# An antibody Fv against a DUF6916 domain

A phenylalanine offers its aromatic ring from one strand of the target, a DUF6916 domain-containing protein from an Anaerolineales bacterium. Valines and polar loops lie nearby. All structures and outcomes here are computed predictions of the interface, not measurements.

Target sequence: MLDKLTRENFAPHLGEPFRMRLSETEWVDVVLHDVQSLGARPADGWGREHNARTEPFSVVFRFPRELAAPQMMFELSHETLGDLPGLFLVPVAMDENGRYYEAVFN

Starting heavy and light variable domains: VH: QVQLVQSGAEVKKPGSSVKVSCKSSGGDLEGKLISWVRQAPGQGLDWMGGIIAIIDYAAYAQKFQGRVTISADIFSNTAYMELNSLTSEDTAVYFCARLDGEGNGIYFNVWGQGTTVTVSS VL: QSALTQPPAVSGTPGQRVTISCSGSDSNKFRSFINWYQQFPGTAPKLLIYSNDERPSVVPDRFSGSKSGTSASLAISGLQSEDEAEYYCAANGGSAYKVVFGGGTQLTVL

Structure prediction before any mutation:
């Protein structure tokens, strides 16, 4: 489940391809480019009432440069991590190597 | 067409709180980034924070951390910004804004009309 | 640290081309998009340029954006009196969908 994943689950897979579904029959490779801690959340009642992690993190995927995907929920999968069925990806950057999309694990 | 309509102007005393609403019409807000930006008289734009309701995630600028709460009610299609412990330095126009376009970065293509909050004794 | 620096003021005469700079440092591992907003007094900001150089269809093509390294520029060709406004650049402020605005540039049309 996405709510059980941690930064440490992703870190070994930096540089590895993840498959992202574009349609019922089409998938594209996106590369895990970065994994970043968002700092520890205070241990107050707020996090518990919102089912939030005590250690939120983000991951950045590099998309093919020609793929200008909208910001939305995407289905991903990885050989080791399995299915990632609803990852909200937001485009944050672009360079000559690709487009960079960030997902927050809150 | 998407519009953001904000609640009316407010006059507040120091030490009190204000809660500004931002109602989305012509589209739902659940899968959108809704941000709050303020502008003190004669000053620039100051990003306060934002929310993506579908993932229950709010981010805050460091200077407002601990004083601001940003929330959304998907039923009423309304986002809220609550700022506590007001001082005269919080006198400003408060805007909500959203990304409602193609995914080529984080930018705000729809803005509310602004809500003037005046903090005076 | 994604601080954005703009000149506080620029001026030009009708018909001229003016540029407004926006410079900053990339403190993250990837290059952020730069966006530009126009604001008239007493009104909400309006998107002019997104994704460094993309222009919404409602914005005249005499407005253009560019970016090279940590520096970005808004160019206004064929300057008109109605272009007198405040202009802001903005970028991703690090991670997790945070945003930072530049300090703003007042454009005066003489």

Numbering is sequential along each chain. The phenylalanine, target F88, initially meets heavy I52, I54 and I55 of CDR-H2, while light F30 and F33 of CDR-L1 cover target V92 and A93. Each design is compared with the working design, the best so far.

## Design 1: CDR-L1 and CDR-L3

Light F30L with light S95D gives a predicted loss. The phenylalanine lies against target V60, V92 and A93, where the smaller leucine finds no lasting contact. Aspartate still touches target Q36 but lacks the serine's hydrogen bond. Either change could be responsible.

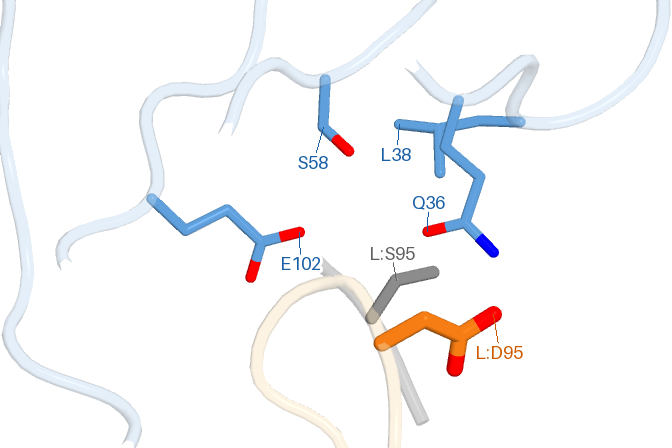
Light S95D near target Q36, L38 and E102, with the old side chain gray, the new one orange and target residues blue. In every panel, a dashed line is a polar contact in that particular model; the description keeps to bonds found in a majority of the models.

## Design 2: CDR-H2, CDR-H3 and CDR-L1

Heavy Y57F, heavy G103D and light K29R together bring a predicted loss. Arginine keeps the lysine's salt bridge to target D34 and adds bonds to Q36 and E102. Heavy F57 retains its packing and reaches target L38, while heavy D103 stays peripheral. However, light Y97 loses target V90 and its backbone bond to E102, which may outweigh these additions.

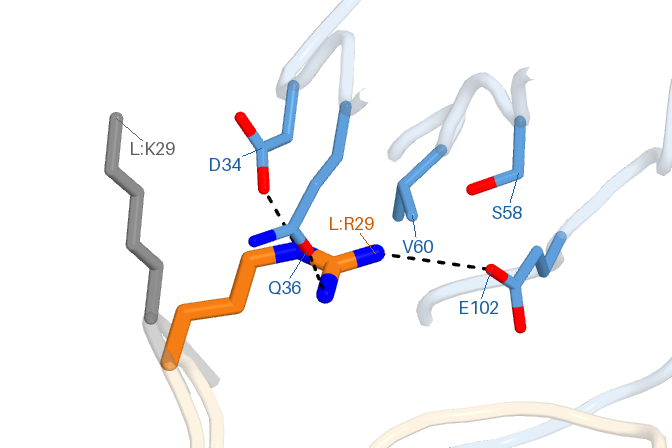
Light K29R beside target D34, Q36 and E102.

## Design 3: CDR-H1 and CDR-L1

With heavy K32Q and light S32V, the prediction is essentially unchanged. The lysine only grazes target Q71, and glutamine makes no stable contact. Valine, like serine, just brushes target V92. Both positions appear marginal in this pose, and neither swap is kept.

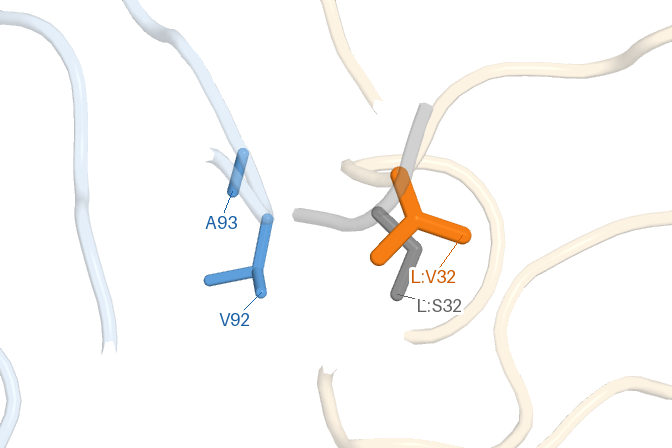
Light S32V near target V92 and A93.

## Design 4: CDR-H2 and CDR-L1

Heavy I55F, heavy D56S and light S32I produce a large predicted loss. The complex cannot be placed reliably, so the new contacts are unknown. Heavy I55 had rested on target F88, and the backbone of heavy D56 had bonded to N106. A bulky ring might crowd this region, but that remains conjecture.

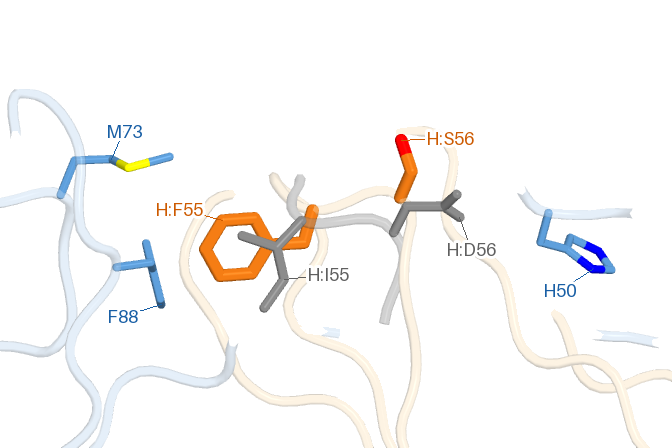
Heavy I55F and D56S with target H50, M73 and F88.

## Design 5: CDR-H1 and CDR-L1

Heavy G31N and light R31Y yield a predicted gain. Where glycine hardly reaches the target, asparagine packs against F88 and makes a backbone hydrogen bond to Q71. The light tyrosine has no persistent contact, though neighbouring light S32 settles onto target A93. Heavy I52 gains target V104 and heavy Y57 gains P56, while light Y97 loses V90 and E102. The asparagine is a plausible contributor, and both swaps enter the working design.

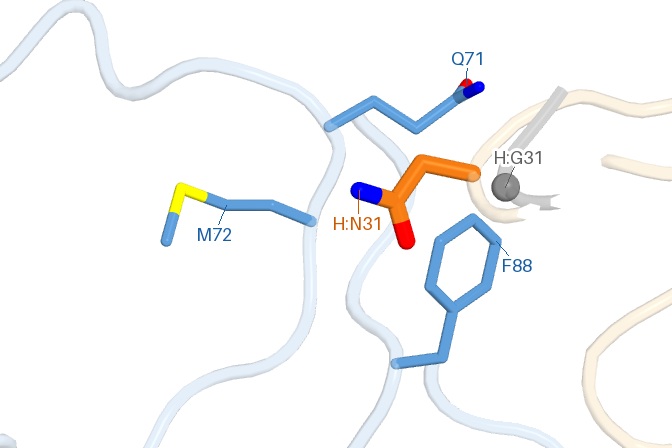
Heavy G31N beside target Q71, M72 and F88.

## Design 6: CDR-H2 and CDR-H3

Combining heavy Y57K, G101N and I106V causes a large predicted loss. No dependable pose emerges. In the working design, the tyrosine spans target L38, P56, V104 and N106, the glycine pairs backbones with Q71, and the isoleucine rests on P91. Flexible, charged lysine seems a poor replacement for a broad ring, although all three swaps could disturb the fit.

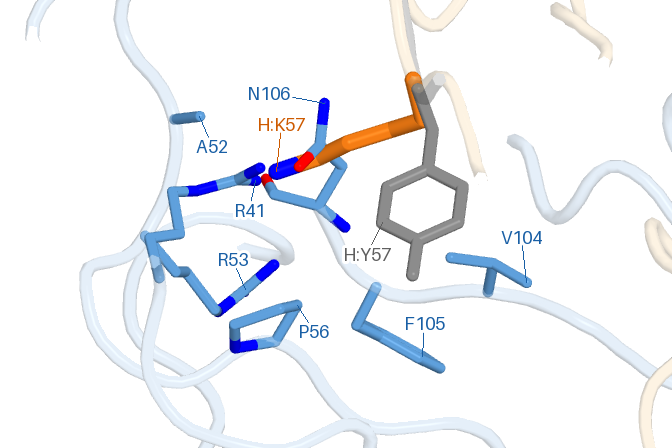
Heavy Y57K, laid onto the earlier design's pose, near target P56, V104 and N106.

## Design 7: CDR-H3 and CDR-L1

Heavy G101T plus light F33V leaves the prediction about level. Threonine gives up the backbone bond to target Q71, and valine reaches only A93 of the V92–M94 stretch that phenylalanine covers. The binder shifts, bringing heavy I55 onto target F88 and light S95 and A96 onto Q36 and L38. This rearrangement may compensate, but the swaps are not retained.

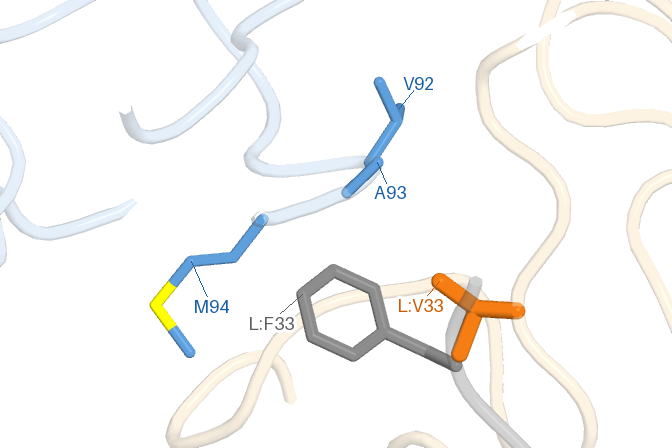
Light F33V against target V92, A93 and M94.

## Design 8: CDR-H1 and CDR-L1

A design with heavy L29I and light S32G shows a predicted loss. Neither side chain at heavy 29 holds onto the target. Glycine removes the serine's packing on target A93, and light F30 slips off V92, suggesting that the more flexible loop sits less snugly.

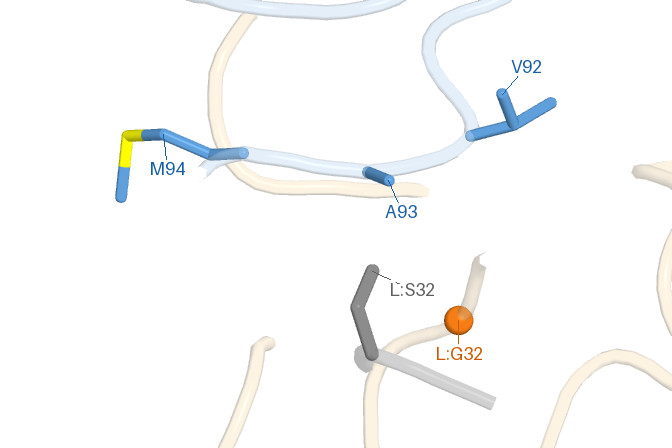
Light S32G beside target V92, A93 and M94.

## Design 9: CDR-H3 and CDR-L1

Heavy D100N, heavy G105L and light S32G also amount to a predicted loss. Asparagine drops the aspartate's faint contact with target Q71, and leucine merely skims P91, as glycine did. Light position 32 again leaves target A93, and light F30 again leaves V92. Heavy G103 also loses its backbone bond to target A69, so both loops may contribute.

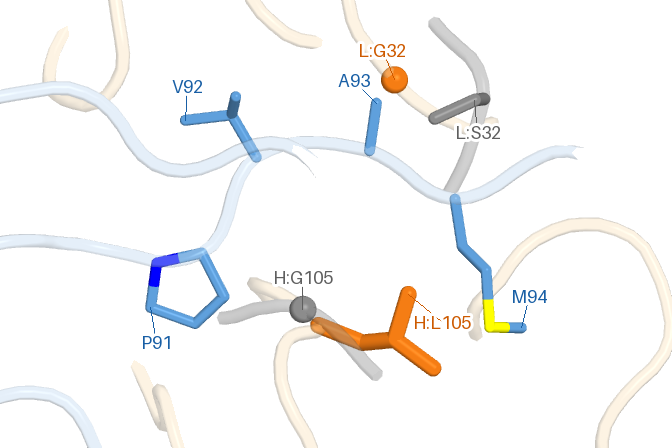
Heavy G105L and light S32G along target P91, V92, A93 and M94.

## Design 10: CDR-H3

The pair heavy G101S and G103V registers a predicted loss. The glycines bond backbone to backbone with target Q71 and A69, and heavy G103 also bonds to R99. Their replacements only graze target P70 and A68, and the pose moves. Glycine permits close approach and unusual backbone angles, which this arrangement probably needs.

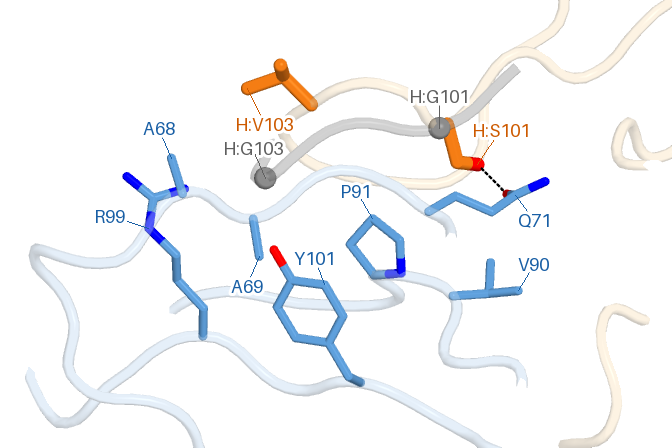
Heavy G101S and G103V near target A68, A69, Q71 and R99.

## Design 11: CDR-H3 and CDR-L1

Heavy G101H with light F33G incurs a large predicted loss. Histidine packs against target Q71 and P91 but forfeits the backbone bond. Glycine at light 33 abandons target V92, A93 and M94 altogether. Design 7 tolerates changes at both positions, so the histidine's bulk or the complete removal of the light side chain may be the difference.

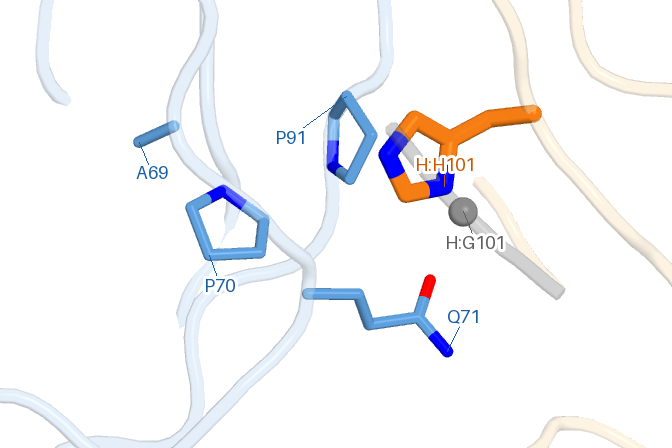
Heavy G101H beside target A69, P70, Q71 and P91.

## Design 12: CDR-H1 and CDR-H3

Heavy L33I and heavy E102D deliver a predicted gain. Leucine touches target F88, whereas isoleucine, branching nearer the backbone, reaches both F88 and V90. The shorter aspartate remains at the fringe of target A69, P70 and P91. Better hydrophobic fit is a likely explanation, although the swaps are not tested separately. Both join the working design.

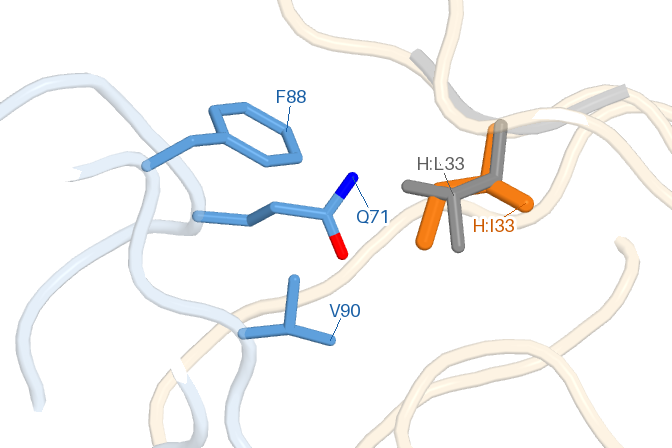
Heavy L33I near target Q71, F88 and V90.

## Design 13: CDR-H1, CDR-L1 and CDR-L3

Heavy K32Y, light I34V and light A96S make no appreciable predicted difference. Serine preserves the alanine's packing on target V90 and backbone bond to E102, and its hydroxyl adds a bond to E102. The tyrosine only brushes target Q71 and F88, and light 34 stays off the interface. Meanwhile, heavy N31 and I33 lose target F88. The working design stands.

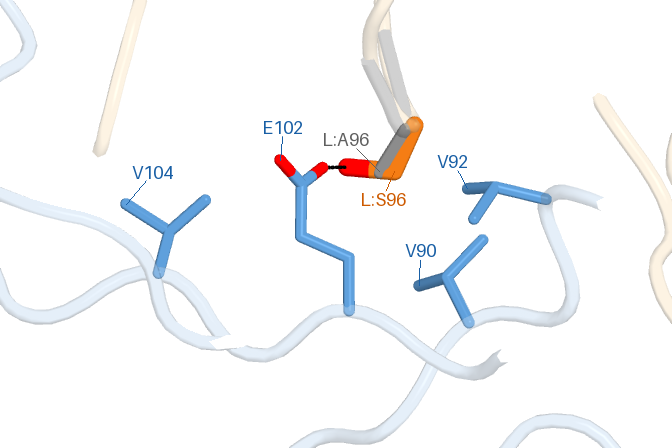
Light A96S with target V90, V92, E102 and V104.

## Design 14: CDR-L1 and CDR-L3

Light I34V and light A96S, without the heavy swap, again leave the prediction steady. Serine forms the same added bond to target E102, and valine makes no lasting contact. A new hydrogen bond may do little more than repay the cost of displacing water. Neither swap is adopted here.

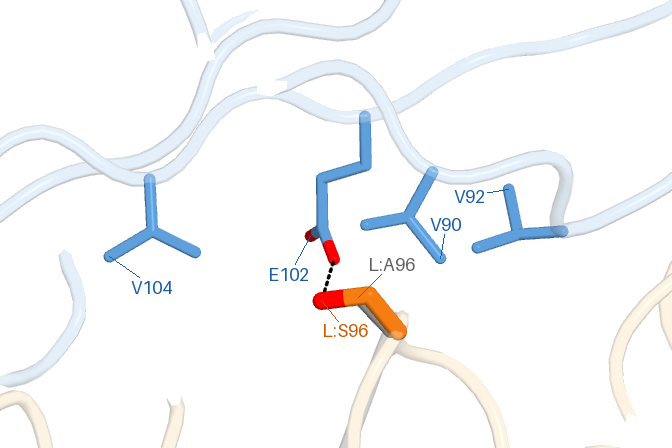
Light A96S beside target V90 and E102.

## Design 15: CDR-H1 and CDR-H3

From heavy N31L, G101L and G103F comes a large predicted loss. All three find packing: heavy L31 on target M73 and F88, L101 on Q71 and V90, and F103 on A68. Yet their backbone bonds to target Q71 and A69 disappear, leaving the one to R99, and heavy I33 leaves F88. Hydrophobic bulk seems a poor exchange for close backbone pairing.

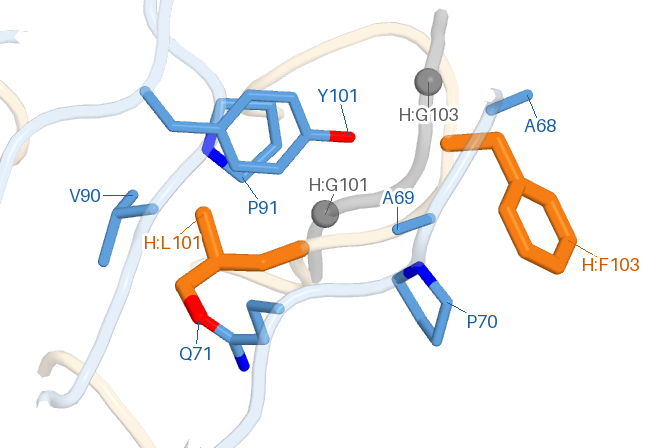
Heavy G101L and G103F among target A68, A69, Q71 and V90.

## Design 16: CDR-H2, CDR-H3 and CDR-L3

Heavy I55T, heavy G105L and light A96K lead to a large predicted loss. Polar threonine keeps the backbone bond to target N106 but loses the packing on V104. Lysine forms a salt bridge with target E102, at the expense of V90 packing and the backbone bond. Leucine now lies on target P91, V92 and A93, perhaps crowding CDR-L1, since light F33 loses V92 and light S32 loses its bond to M94.

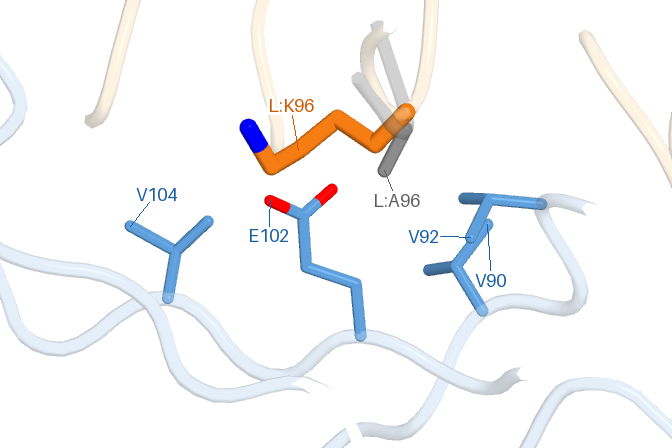
Light A96K near target V90, V92 and E102.

## Design 17: CDR-L3

Light N92R paired with light S95D results in a predicted loss. Both original residues touch the target only faintly. Arginine gains target V92 and a salt bridge to E102, while aspartate meets L38. Elsewhere, heavy I52 leaves target V104 and light S32 loses its M94 bond. Placing an acid near target E102 may also be unfavourable, consistent with design 1.

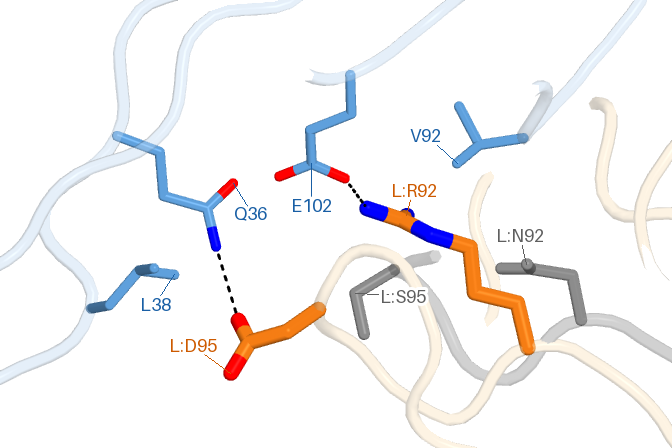
Light N92R and S95D near target L38, V92 and E102.

## Design 18: CDR-H1, CDR-H2 and CDR-L3

Heavy K32Y, heavy I55V and light A96S give a predicted gain. Valine is smaller than isoleucine but still hydrophobic, and it keeps the packing on target V104 and backbone bond to N106. Serine again bonds to target E102, and tyrosine remains peripheral. Light K29 gains a bond to target H33, while heavy N31 loses F88 and light F33 loses V92. Comparison with design 13 hints at the valine, but light 34 also differs, and the contacts do not clearly explain the result. All three swaps are kept.

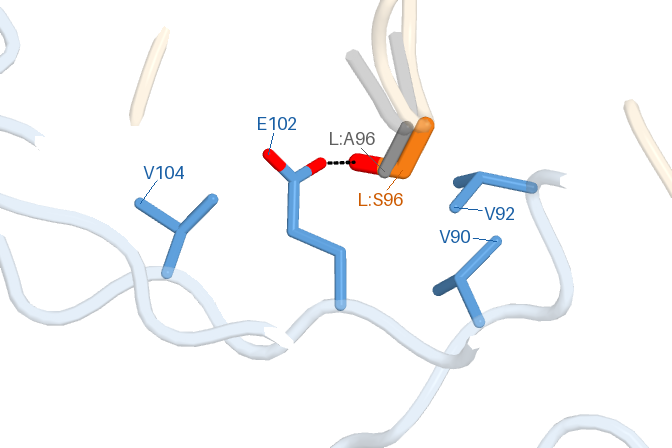
Light A96S facing target V90, E102 and V104.

## What the target asks of a binder

Design 18 is the best overall, with a confidently modelled interface and a large predicted gain over the start. It carries heavy G31N, K32Y, L33I, I55V and E102D, plus light R31Y and A96S.

Final sequences: VH: QVQLVQSGAEVKKPGSSVKVSCKSSGGDLENYIISWVRQAPGQGLDWMGGIIAIVDYAAYAQKFQGRVTISADIFSNTAYMELNSLTSEDTAVYFCARLDGDGNGIYFNVWGQGTTVTVSS VL: QSALTQPPAVSGTPGQRVTISCSGSDSNKFYSFINWYQQFPGTAPKLLIYSNDERPSVVPDRFSGSKSGTSASLAISGLQSEDEAEYYCAANGGSSYKVVFGGGTQLTVL

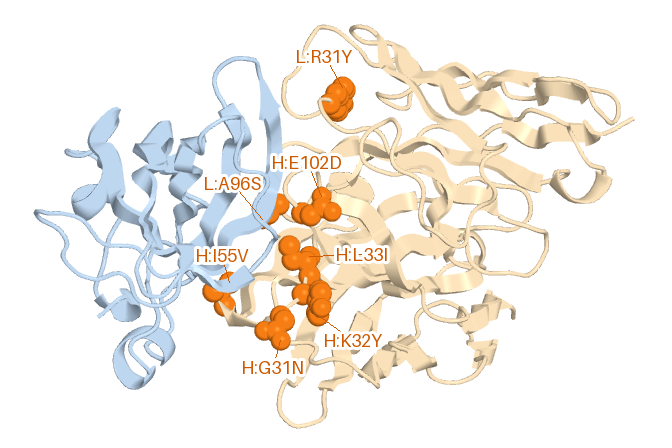
The final complex, with the target pale blue, the binder pale orange and side chains that differ from the start as orange spheres.

The predictions favor branched hydrophobic residues at heavy 33, 52, 54 and 55 over target F88, V90 and V104. Tyrosine at heavy 57 covers target L38, P56, V104 and N106, while the backbone of heavy 55 and 56 bonds to N106. Glycines at heavy 101 and 103 allow backbone pairing with target Q71 and A69, and heavy I106 rests on P91.

On the light chain, the predictions favor phenylalanines at 30 and 33 along target V92–M94, with serine at 32 bonding to the M94 backbone. A small residue at light 96 fits beside target V90 and E102.

The changes to avoid, though all are tested in combination, are bulk at heavy 101, 103 or 105, glycine at light 32 or 33, and aspartate at light 95. Added salt bridges to target E102 never accompany a predicted gain, so preserving close packing and backbone hydrogen bonds appears the better course.